Scientist: The target is bacterial Protein C10, possibly a single domain of it: MSHSTNYRTTLITVAANCTAPLSAPPAKPGTVARMQYEMLLARPCELTSDELLRAVERARKGADAAARLFDKPQACLRASPLVKQYGFGLHHDAEARVALVPVECDDYARLLADPDVRKRPGMRSSRN

The starting binder is a nanobody: EVQLVESGGRLVRTGGSLRLSCAASGLTSPYSLDSWFRQAPGKEREVVADITGLGTFTWHADFVKGRFTISRDNAKNTVYLQMNSLKPEDTAVYYCARFVFEYGGQETHWGQGTQVTVSS

Co-folded model of the target and the binder:
Amino acid sequence: MSHSTNYRTTLITVAANCTAPLSAPPAKPGTVARMQYEMLLARPCELTSDELLRAVERARKGADAAARLFDKPQACLRASPLVKQYGFGLHHDAEARVALVPVECDDYARLLADPDVRKRPGMRSSRN
Amino acid sequence: EVQLVESGGRLVRTGGSLRLSCAASGLTSPYSLDSWFRQAPGKEREVVADITGLGTFTWHADFVKGRFTISRDNAKNTVYLQMNSLKPEDTAVYYCARFVFEYGGQETHWGQGTQVTVSS
Repeated sequence: MSHSTNYRTTLITVAANCTAPLSAPPAKPGTVARMQYEMLLARPCELTSDELLRAVERARKGADAAARLFDKPQACLRASPLVKQYGFGLHHDAEARVALVPVECDDYARLLADPDVRKRPGMRSSRN
Repeated sequence: EVQLVESGGRLVRTGGSLRLSCAASGLTSPYSLDSWFRQAPGKEREVVADITGLGTFTWHADFVKGRFTISRDNAKNTVYLQMNSLKPEDTAVYYCARFVFEYGGQETHWGQGTQVTVSS
């Protein structure tokens, strides 16, 4: 798929400038951040990054917008507010399926220490 | 069609306890996230707590931590919010919401809200 945002066997770590010591779910309904959180909790390890981005686009802007989403390049989940601001890592498995991993959980530490899992930092928030 | 009906909101005194219920119509899905939100006058709606459809993950906002507990009873298709040590700042309309992700799509359902008033 051209313009894919998928990763395989990769943990996107919380951004270096994320000051949150614990994860905190996004609070405001209908935002990109809240919808990504909701979808990843409802179906952990079932959605690829491309599928997640398309599902959020569909929910916010409708099916026509979602169908055209990858007609041009899209930012990957390193740009997600979840890693930039909310203290969640995003684990992509070998089949590129995404799970939400709170920074304070044992699973985050295990994935961070696993040499077979690539690490990519979340992008820094412009608002800090 | 999923429909959500909240109940249990009433006037209680500071320090009191209250349990809210959110009865859902339709089948329980393991692919859901249920939430309680609240909205005080002049404020935006804010998340209070989340629970997954199987009940395997819960989260509570810091401002209610240790006082409120989200839970579910899947046999009754009902989500609860146990509210203890109530404070006047907990006064709000409380809404339940259910996100369901099935068949390659997403549905979000909101209840109509139940009023909780905490008197001094």

Where do they meet?

Colleague: Structures and outcomes here are all predictions from a modelled interface, not measurements. Numbering is sequential along each chain, with no antibody scheme. The nanobody's CDR loops cover the target's helical stretch from Arg34 to Ala42 and the following loop around Arg43, while its framework rests on target Ala27 and Pro29.

Scientist: The first trial puts valine in place of Leu33, a CDR1 residue touching target Tyr37, Glu38 and Leu41. What happens?

Colleague: The modelled interface improves, making this the current lead. Val33 contacts target Leu41 and Ala42, and its shorter side chain probably fits more easily against the helix.

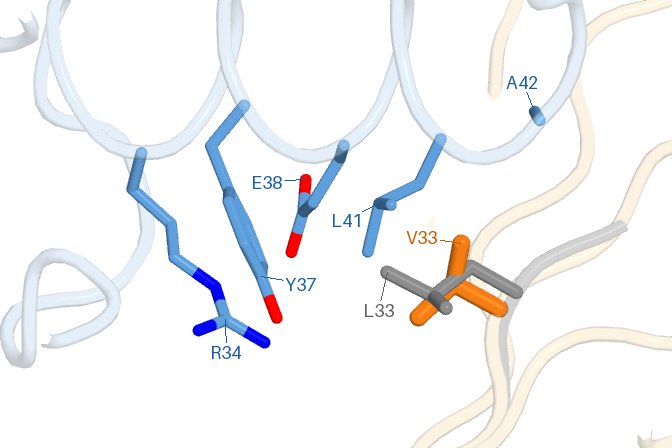
Valine in place of Leu33 near target Tyr37, Leu41 and Ala42, with the old side chain gray, the new one orange and target residues blue. Dashes in these pictures mark polar contacts in a single prediction; the text counts only contacts that most of the models share.

Scientist: What about glutamine in place of Ser35 in CDR1, which hydrogen-bonds to target Arg34?

Colleague: The interface deteriorates sharply, and no reliable pose emerges. There may be room only for a small polar group.

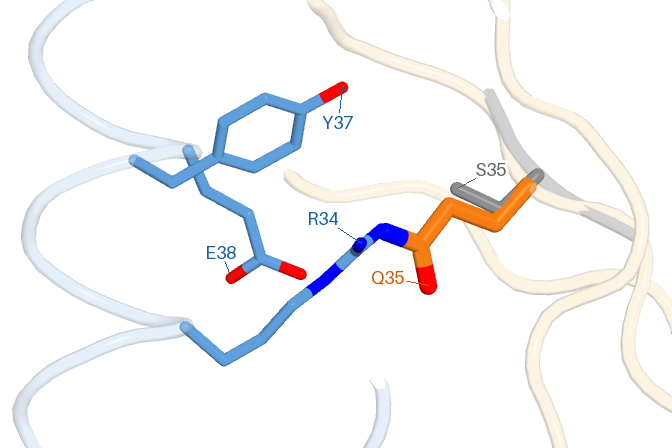
Glutamine in place of Ser35, overlaid on the earlier pose, near target Arg34, Tyr37 and Glu38.

Scientist: In CDR3, Phe99 lies against target Glu38, Met39 and Ala42. How does methionine fare in its place?

Colleague: There is a large deterioration, with no dependable pose. Methionine is hydrophobic too, but its flexible chain may be a poor substitute for a flat ring.

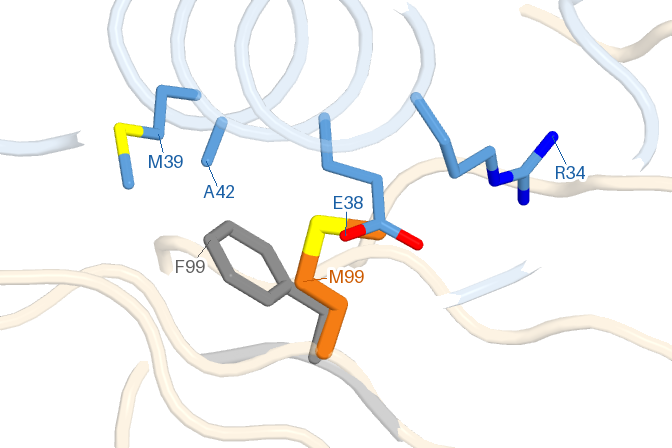
Methionine in place of Phe99, overlaid on the earlier pose, near target Glu38, Met39 and Ala42.

Scientist: And phenylalanine in place of Thr52, a CDR2 residue touching target Leu41?

Colleague: The interface deteriorates badly, leaving the binder's placement uncertain. The ring is plausibly too bulky here.

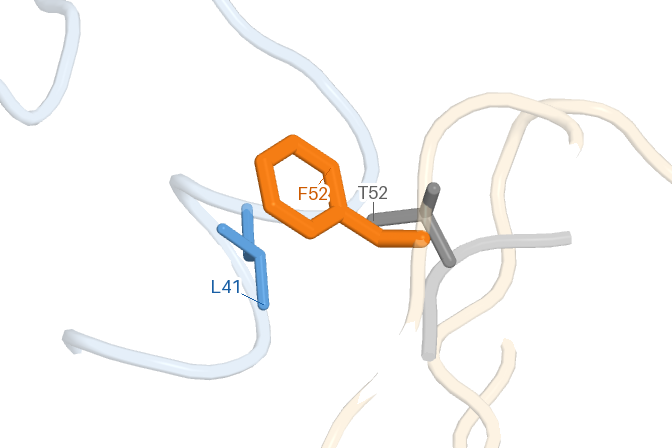
Phenylalanine in place of Thr52, near target Leu41.

Scientist: Phe57, also in CDR2, has no consistent target contact in the current lead. What does tyrosine do in its place?

Colleague: The interface holds about level, so phenylalanine stays. Tyr57 reaches target Leu41, but that contact brings no evident benefit.

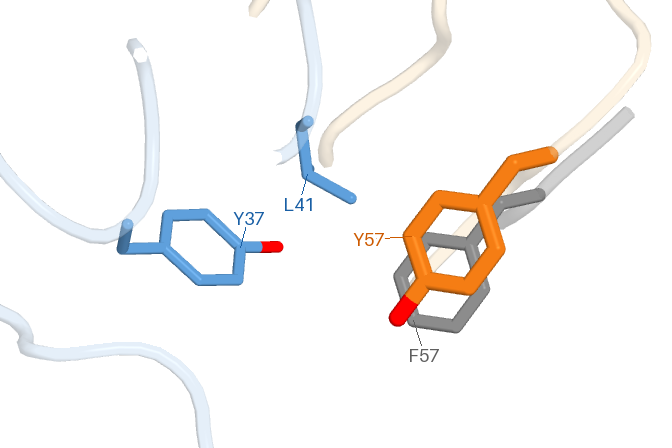
Tyrosine in place of Phe57, near target Tyr37 and Leu41.

Scientist: One trial combines phenylalanine in place of Tyr31, leucine in place of Val33 and arginine in place of Phe101. In CDR1, Tyr31 touches target Arg43, and Val33 target Leu41 and Ala42. In CDR3, Phe101 contacts target Met39, Arg43, Leu47 and Ala55, with a backbone hydrogen bond to Arg43.

Colleague: Together they make the interface deteriorate greatly. Phe31 still touches target Arg43 and Leu33 regains its original contacts, but binder Phe99 loses target Met39. Arg101 brings its positive charge close to target Arg43, so repulsion may contribute, though that change isn't isolated.

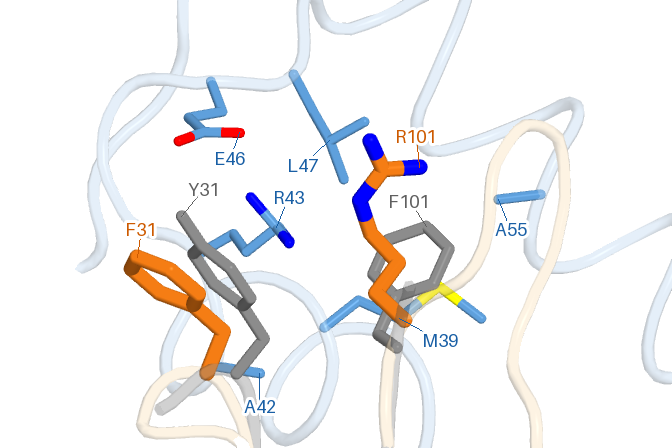
Arginine in place of Phe101 and phenylalanine in place of Tyr31, near target Met39, Arg43 and Leu47.

Scientist: Within CDR3, take lysine in place of Phe99, glutamate in place of Tyr103 and glutamine in place of Gly104. Phe99 covers the target helix, Tyr103 grazes target Arg43, and Gly104 has no lasting contact.

Colleague: The result is a steep deterioration. Lys99 forms a salt bridge with target Glu38 but gives up Met39 and Ala42, while the other new residues only skim the target. Binder Ser35 also loses its bond to target Arg34. The charge pair seemingly cannot repay such losses.

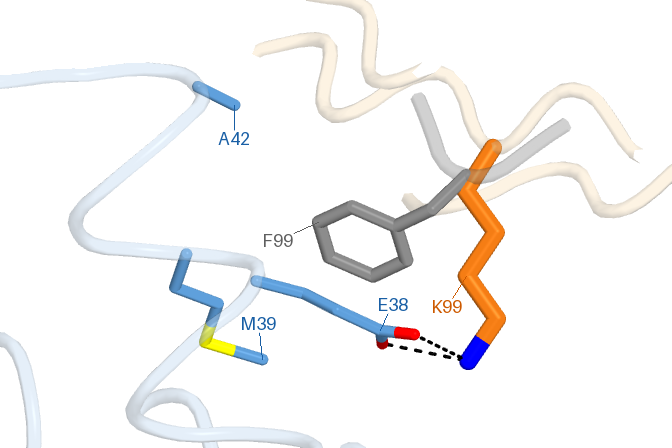
Lysine in place of Phe99, near target Glu38, Met39 and Ala42.

Scientist: What about just serine in place of Phe99, over target Glu38, Met39 and Ala42?

Colleague: Again the interface deteriorates heavily. Ser99 hydrogen-bonds to target Glu38, and binder Phe101 shifts its contacts toward target Glu38 and Ala42. Serine probably leaves a gap that this cannot adequately fill.

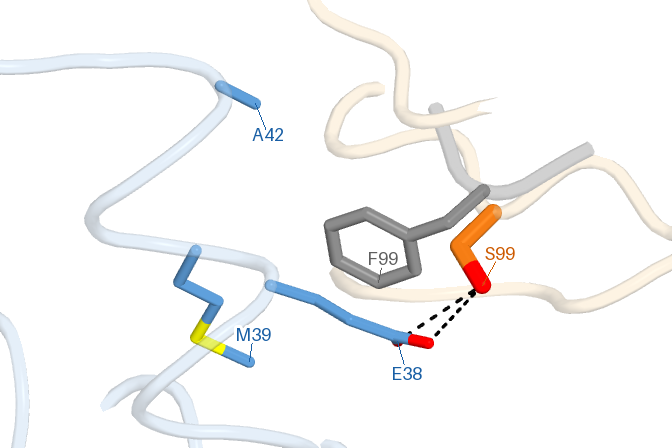
Serine in place of Phe99, near target Glu38, Met39 and Ala42.

Scientist: And glutamate in place of Phe99, against that same patch?

Colleague: A severe deterioration follows, without a trustworthy pose. Target Glu38 may repel it, but the loss common to all these replacements is the aromatic ring.

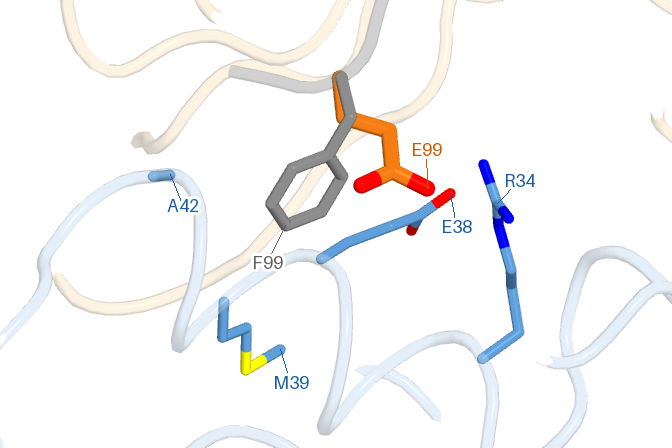
Glutamate in place of Phe99, overlaid on the earlier pose, near target Glu38, Met39 and Ala42.

Scientist: How about isoleucine in place of Val33, which touches target Leu41 and Ala42?

Colleague: The interface deteriorates by a wide margin. Ile33 keeps both contacts, while binder Phe99 loses target Met39 and binder Gln106 gains a hydrogen bond to target Glu38. The extra carbon may disturb neighbouring packing, but the contacts don't explain so large an effect.

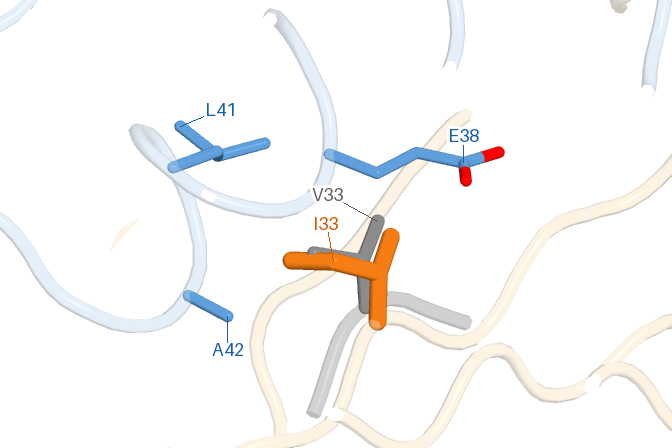
Isoleucine in place of Val33, near target Glu38, Leu41 and Ala42.

Scientist: Asp50 in CDR2 makes a salt bridge with target Arg34 and a hydrogen bond to target Tyr37. What if tyrosine takes its place?

Colleague: The interface deteriorates drastically, and the pose is unresolved. Tyrosine removes the complementary charge and adds bulk, and either could be responsible.

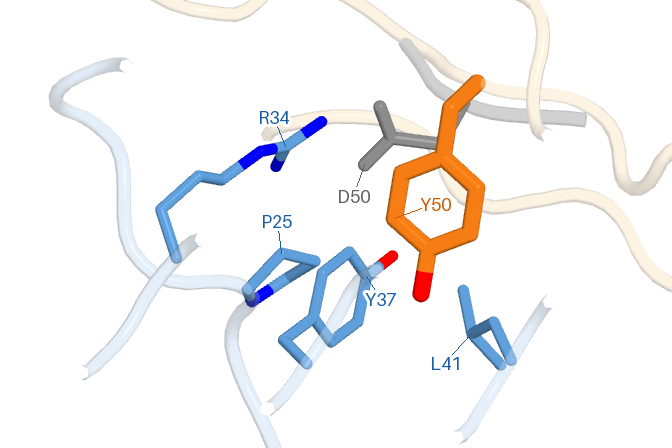
Tyrosine in place of Asp50, overlaid on the earlier pose, near target Arg34 and Tyr37.

Scientist: Consider aspartate in place of Tyr31, arginine in place of Phe101 and asparagine in place of Gly105. Both rings touch target Arg43, while Gly105 in CDR3 has no regular partner.

Colleague: The deterioration is large, with no convincing pose. Losing two rings around target Arg43 may matter, but the three effects can't be separated.

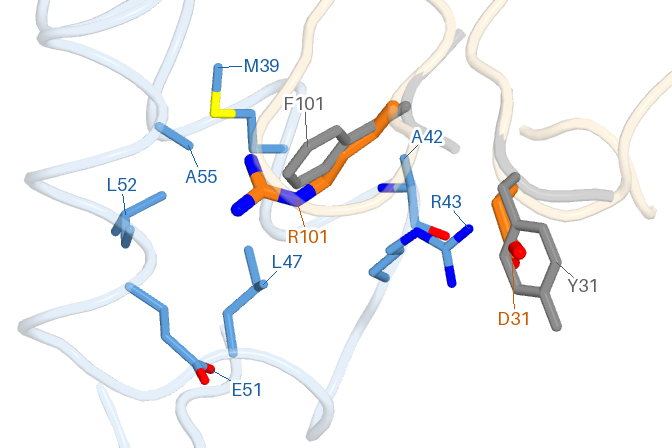
Arginine in place of Phe101 and aspartate in place of Tyr31, overlaid on the earlier pose, near target Met39, Arg43 and Leu47.

Scientist: What does glutamine do in place of Thr52, against target Leu41?

Colleague: It improves the interface and joins Val33 in the current lead. Gln52 still touches target Leu41 and now hydrogen-bonds to its backbone, while binder Glu102 gains a salt bridge with target Arg43. An amide can donate a bond that phenylalanine cannot, which probably helps.

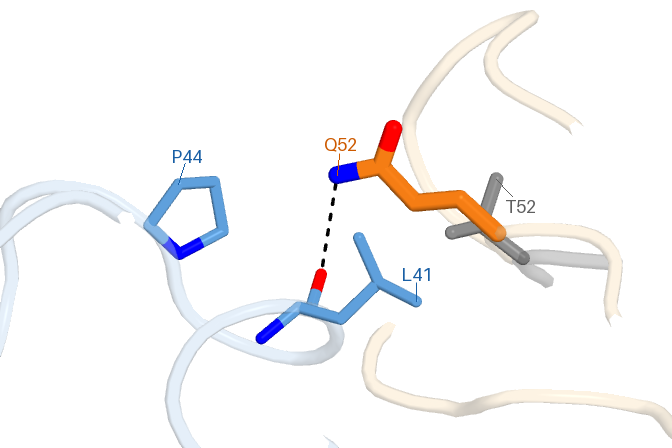
Glutamine in place of Thr52, near target Leu41 and Pro44.

Scientist: Val33 now touches target Glu38, Leu41 and Ala42. How does isoleucine fare in its place on this lead?

Colleague: The interface deteriorates sharply. The binder adopts a different pose, with Ile33 against target Tyr37. Both isoleucine and leucine trail valine, which suggests tight space.

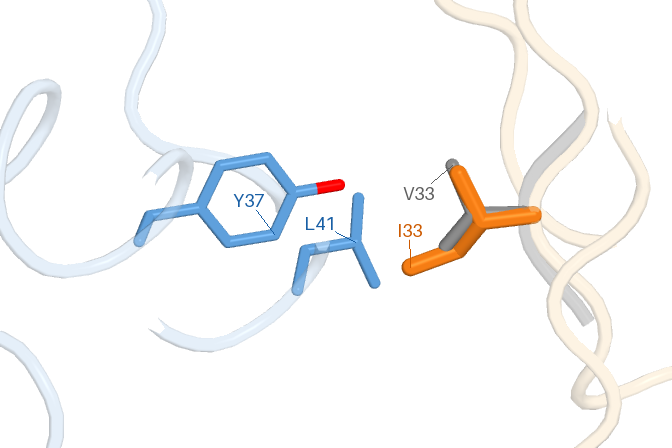
Isoleucine in place of Val33, with the old binder overlaid on the new pose, near target Tyr37 and Leu41.

Scientist: And arginine in place of Leu54, a CDR2 residue that brushes target Ala42 and Pro44?

Colleague: The interface is essentially unchanged, and leucine stays. Arg54 only grazes target Glu46, presumably too loosely for the opposite charges to help.

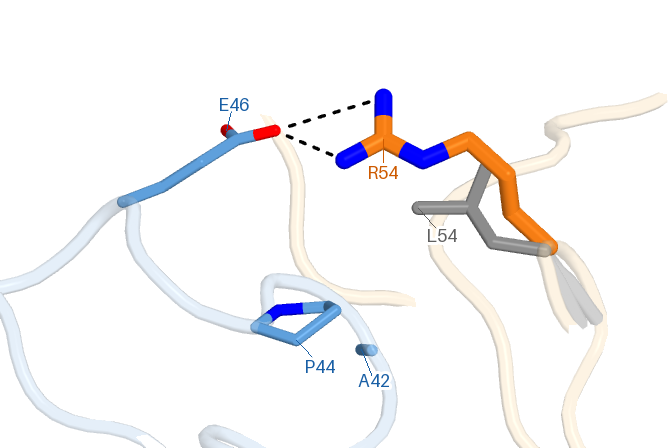
Arginine in place of Leu54, near target Ala42, Pro44 and Glu46.

Scientist: Now take asparagine in place of Gln52, leucine in place of Phe101 and tyrosine in place of Gln106. Gln52 bonds to target Leu41, Phe101 contacts target Met39, Arg43, Leu47 and Ala55, and Gln106 in CDR3 touches target Met39 and Ala59.

Colleague: The interface improves, and all three enter the current lead. Asn52 preserves the bond to target Leu41. Leu101 keeps target Met39 and Arg43, including the backbone bond, but loses Leu47 and Ala55. Tyr106 retains its predecessor's contacts, adding target Met35 and a hydrogen bond to target Glu38. That broader coverage may help, although no change can be credited alone.

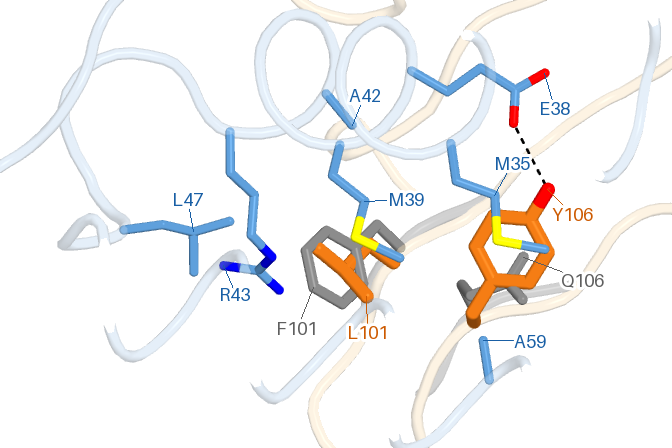
Leucine in place of Phe101 and tyrosine in place of Gln106, near target Met35, Glu38, Met39 and Arg43.

Scientist: What about arginine in place of Pro30, glutamine in place of Tyr31 and valine in place of Asp50? Pro30 in CDR1 skims target Ala42, Tyr31 touches target Arg43, and Asp50 bonds to target Arg34 and Tyr37.

Colleague: The interface deteriorates greatly, and no credible pose appears. Losing Asp50's bonds is a plausible cause, consistent with the tyrosine trial there, but the other changes may contribute.

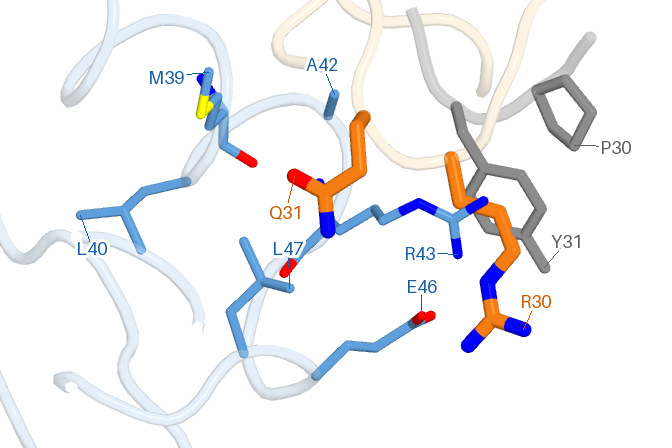
Arginine in place of Pro30 and glutamine in place of Tyr31, overlaid on the earlier pose, near target Ala42 and Arg43.

Scientist: Which design comes out best overall?

Colleague: The one carrying Val33, Asn52, Leu101 and Tyr106, whose interface is confidently predicted and greatly improved over the start: EVQLVESGGRLVRTGGSLRLSCAASGLTSPYSVDSWFRQAPGKEREVVADINGLGTFTWHADFVKGRFTISRDNAKNTVYLQMNSLKPEDTAVYYCARFVLEYGGYETHWGQGTQVTVSS

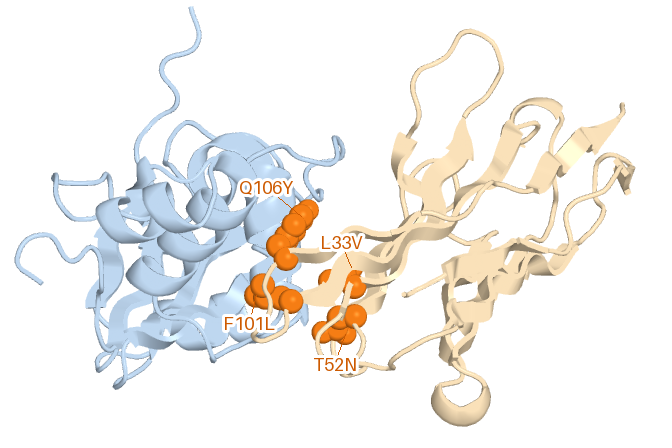
The whole final complex, with the target pale blue, the binder pale orange and side chains differing from the start as orange spheres.

Scientist: So what does this target want from a binder?

Colleague: The predictions favor close packing along its helix, with an aromatic Phe99 over target Glu38, Met39 and Ala42, and a compact Val33 beside target Leu41. They also favor specific polar partners: small Ser35 and acidic Asp50 for target Arg34, and an amide at binder position 52 for the backbone of target Leu41. Binder Tyr31, Leu101 and Glu102 surround target Arg43, and Tyr106 covers target Met35 and Met39, though none of those four is tested alone.

Binder positions 54 and 57 tolerate the changes tried, without gain. The predictions argue against larger side chains at 33 and 35, a bulky ring at 50 or 52, and possibly positive charge at 101. Most consistently, they disfavor giving up the ring at 99, even for a new hydrogen bond or salt bridge.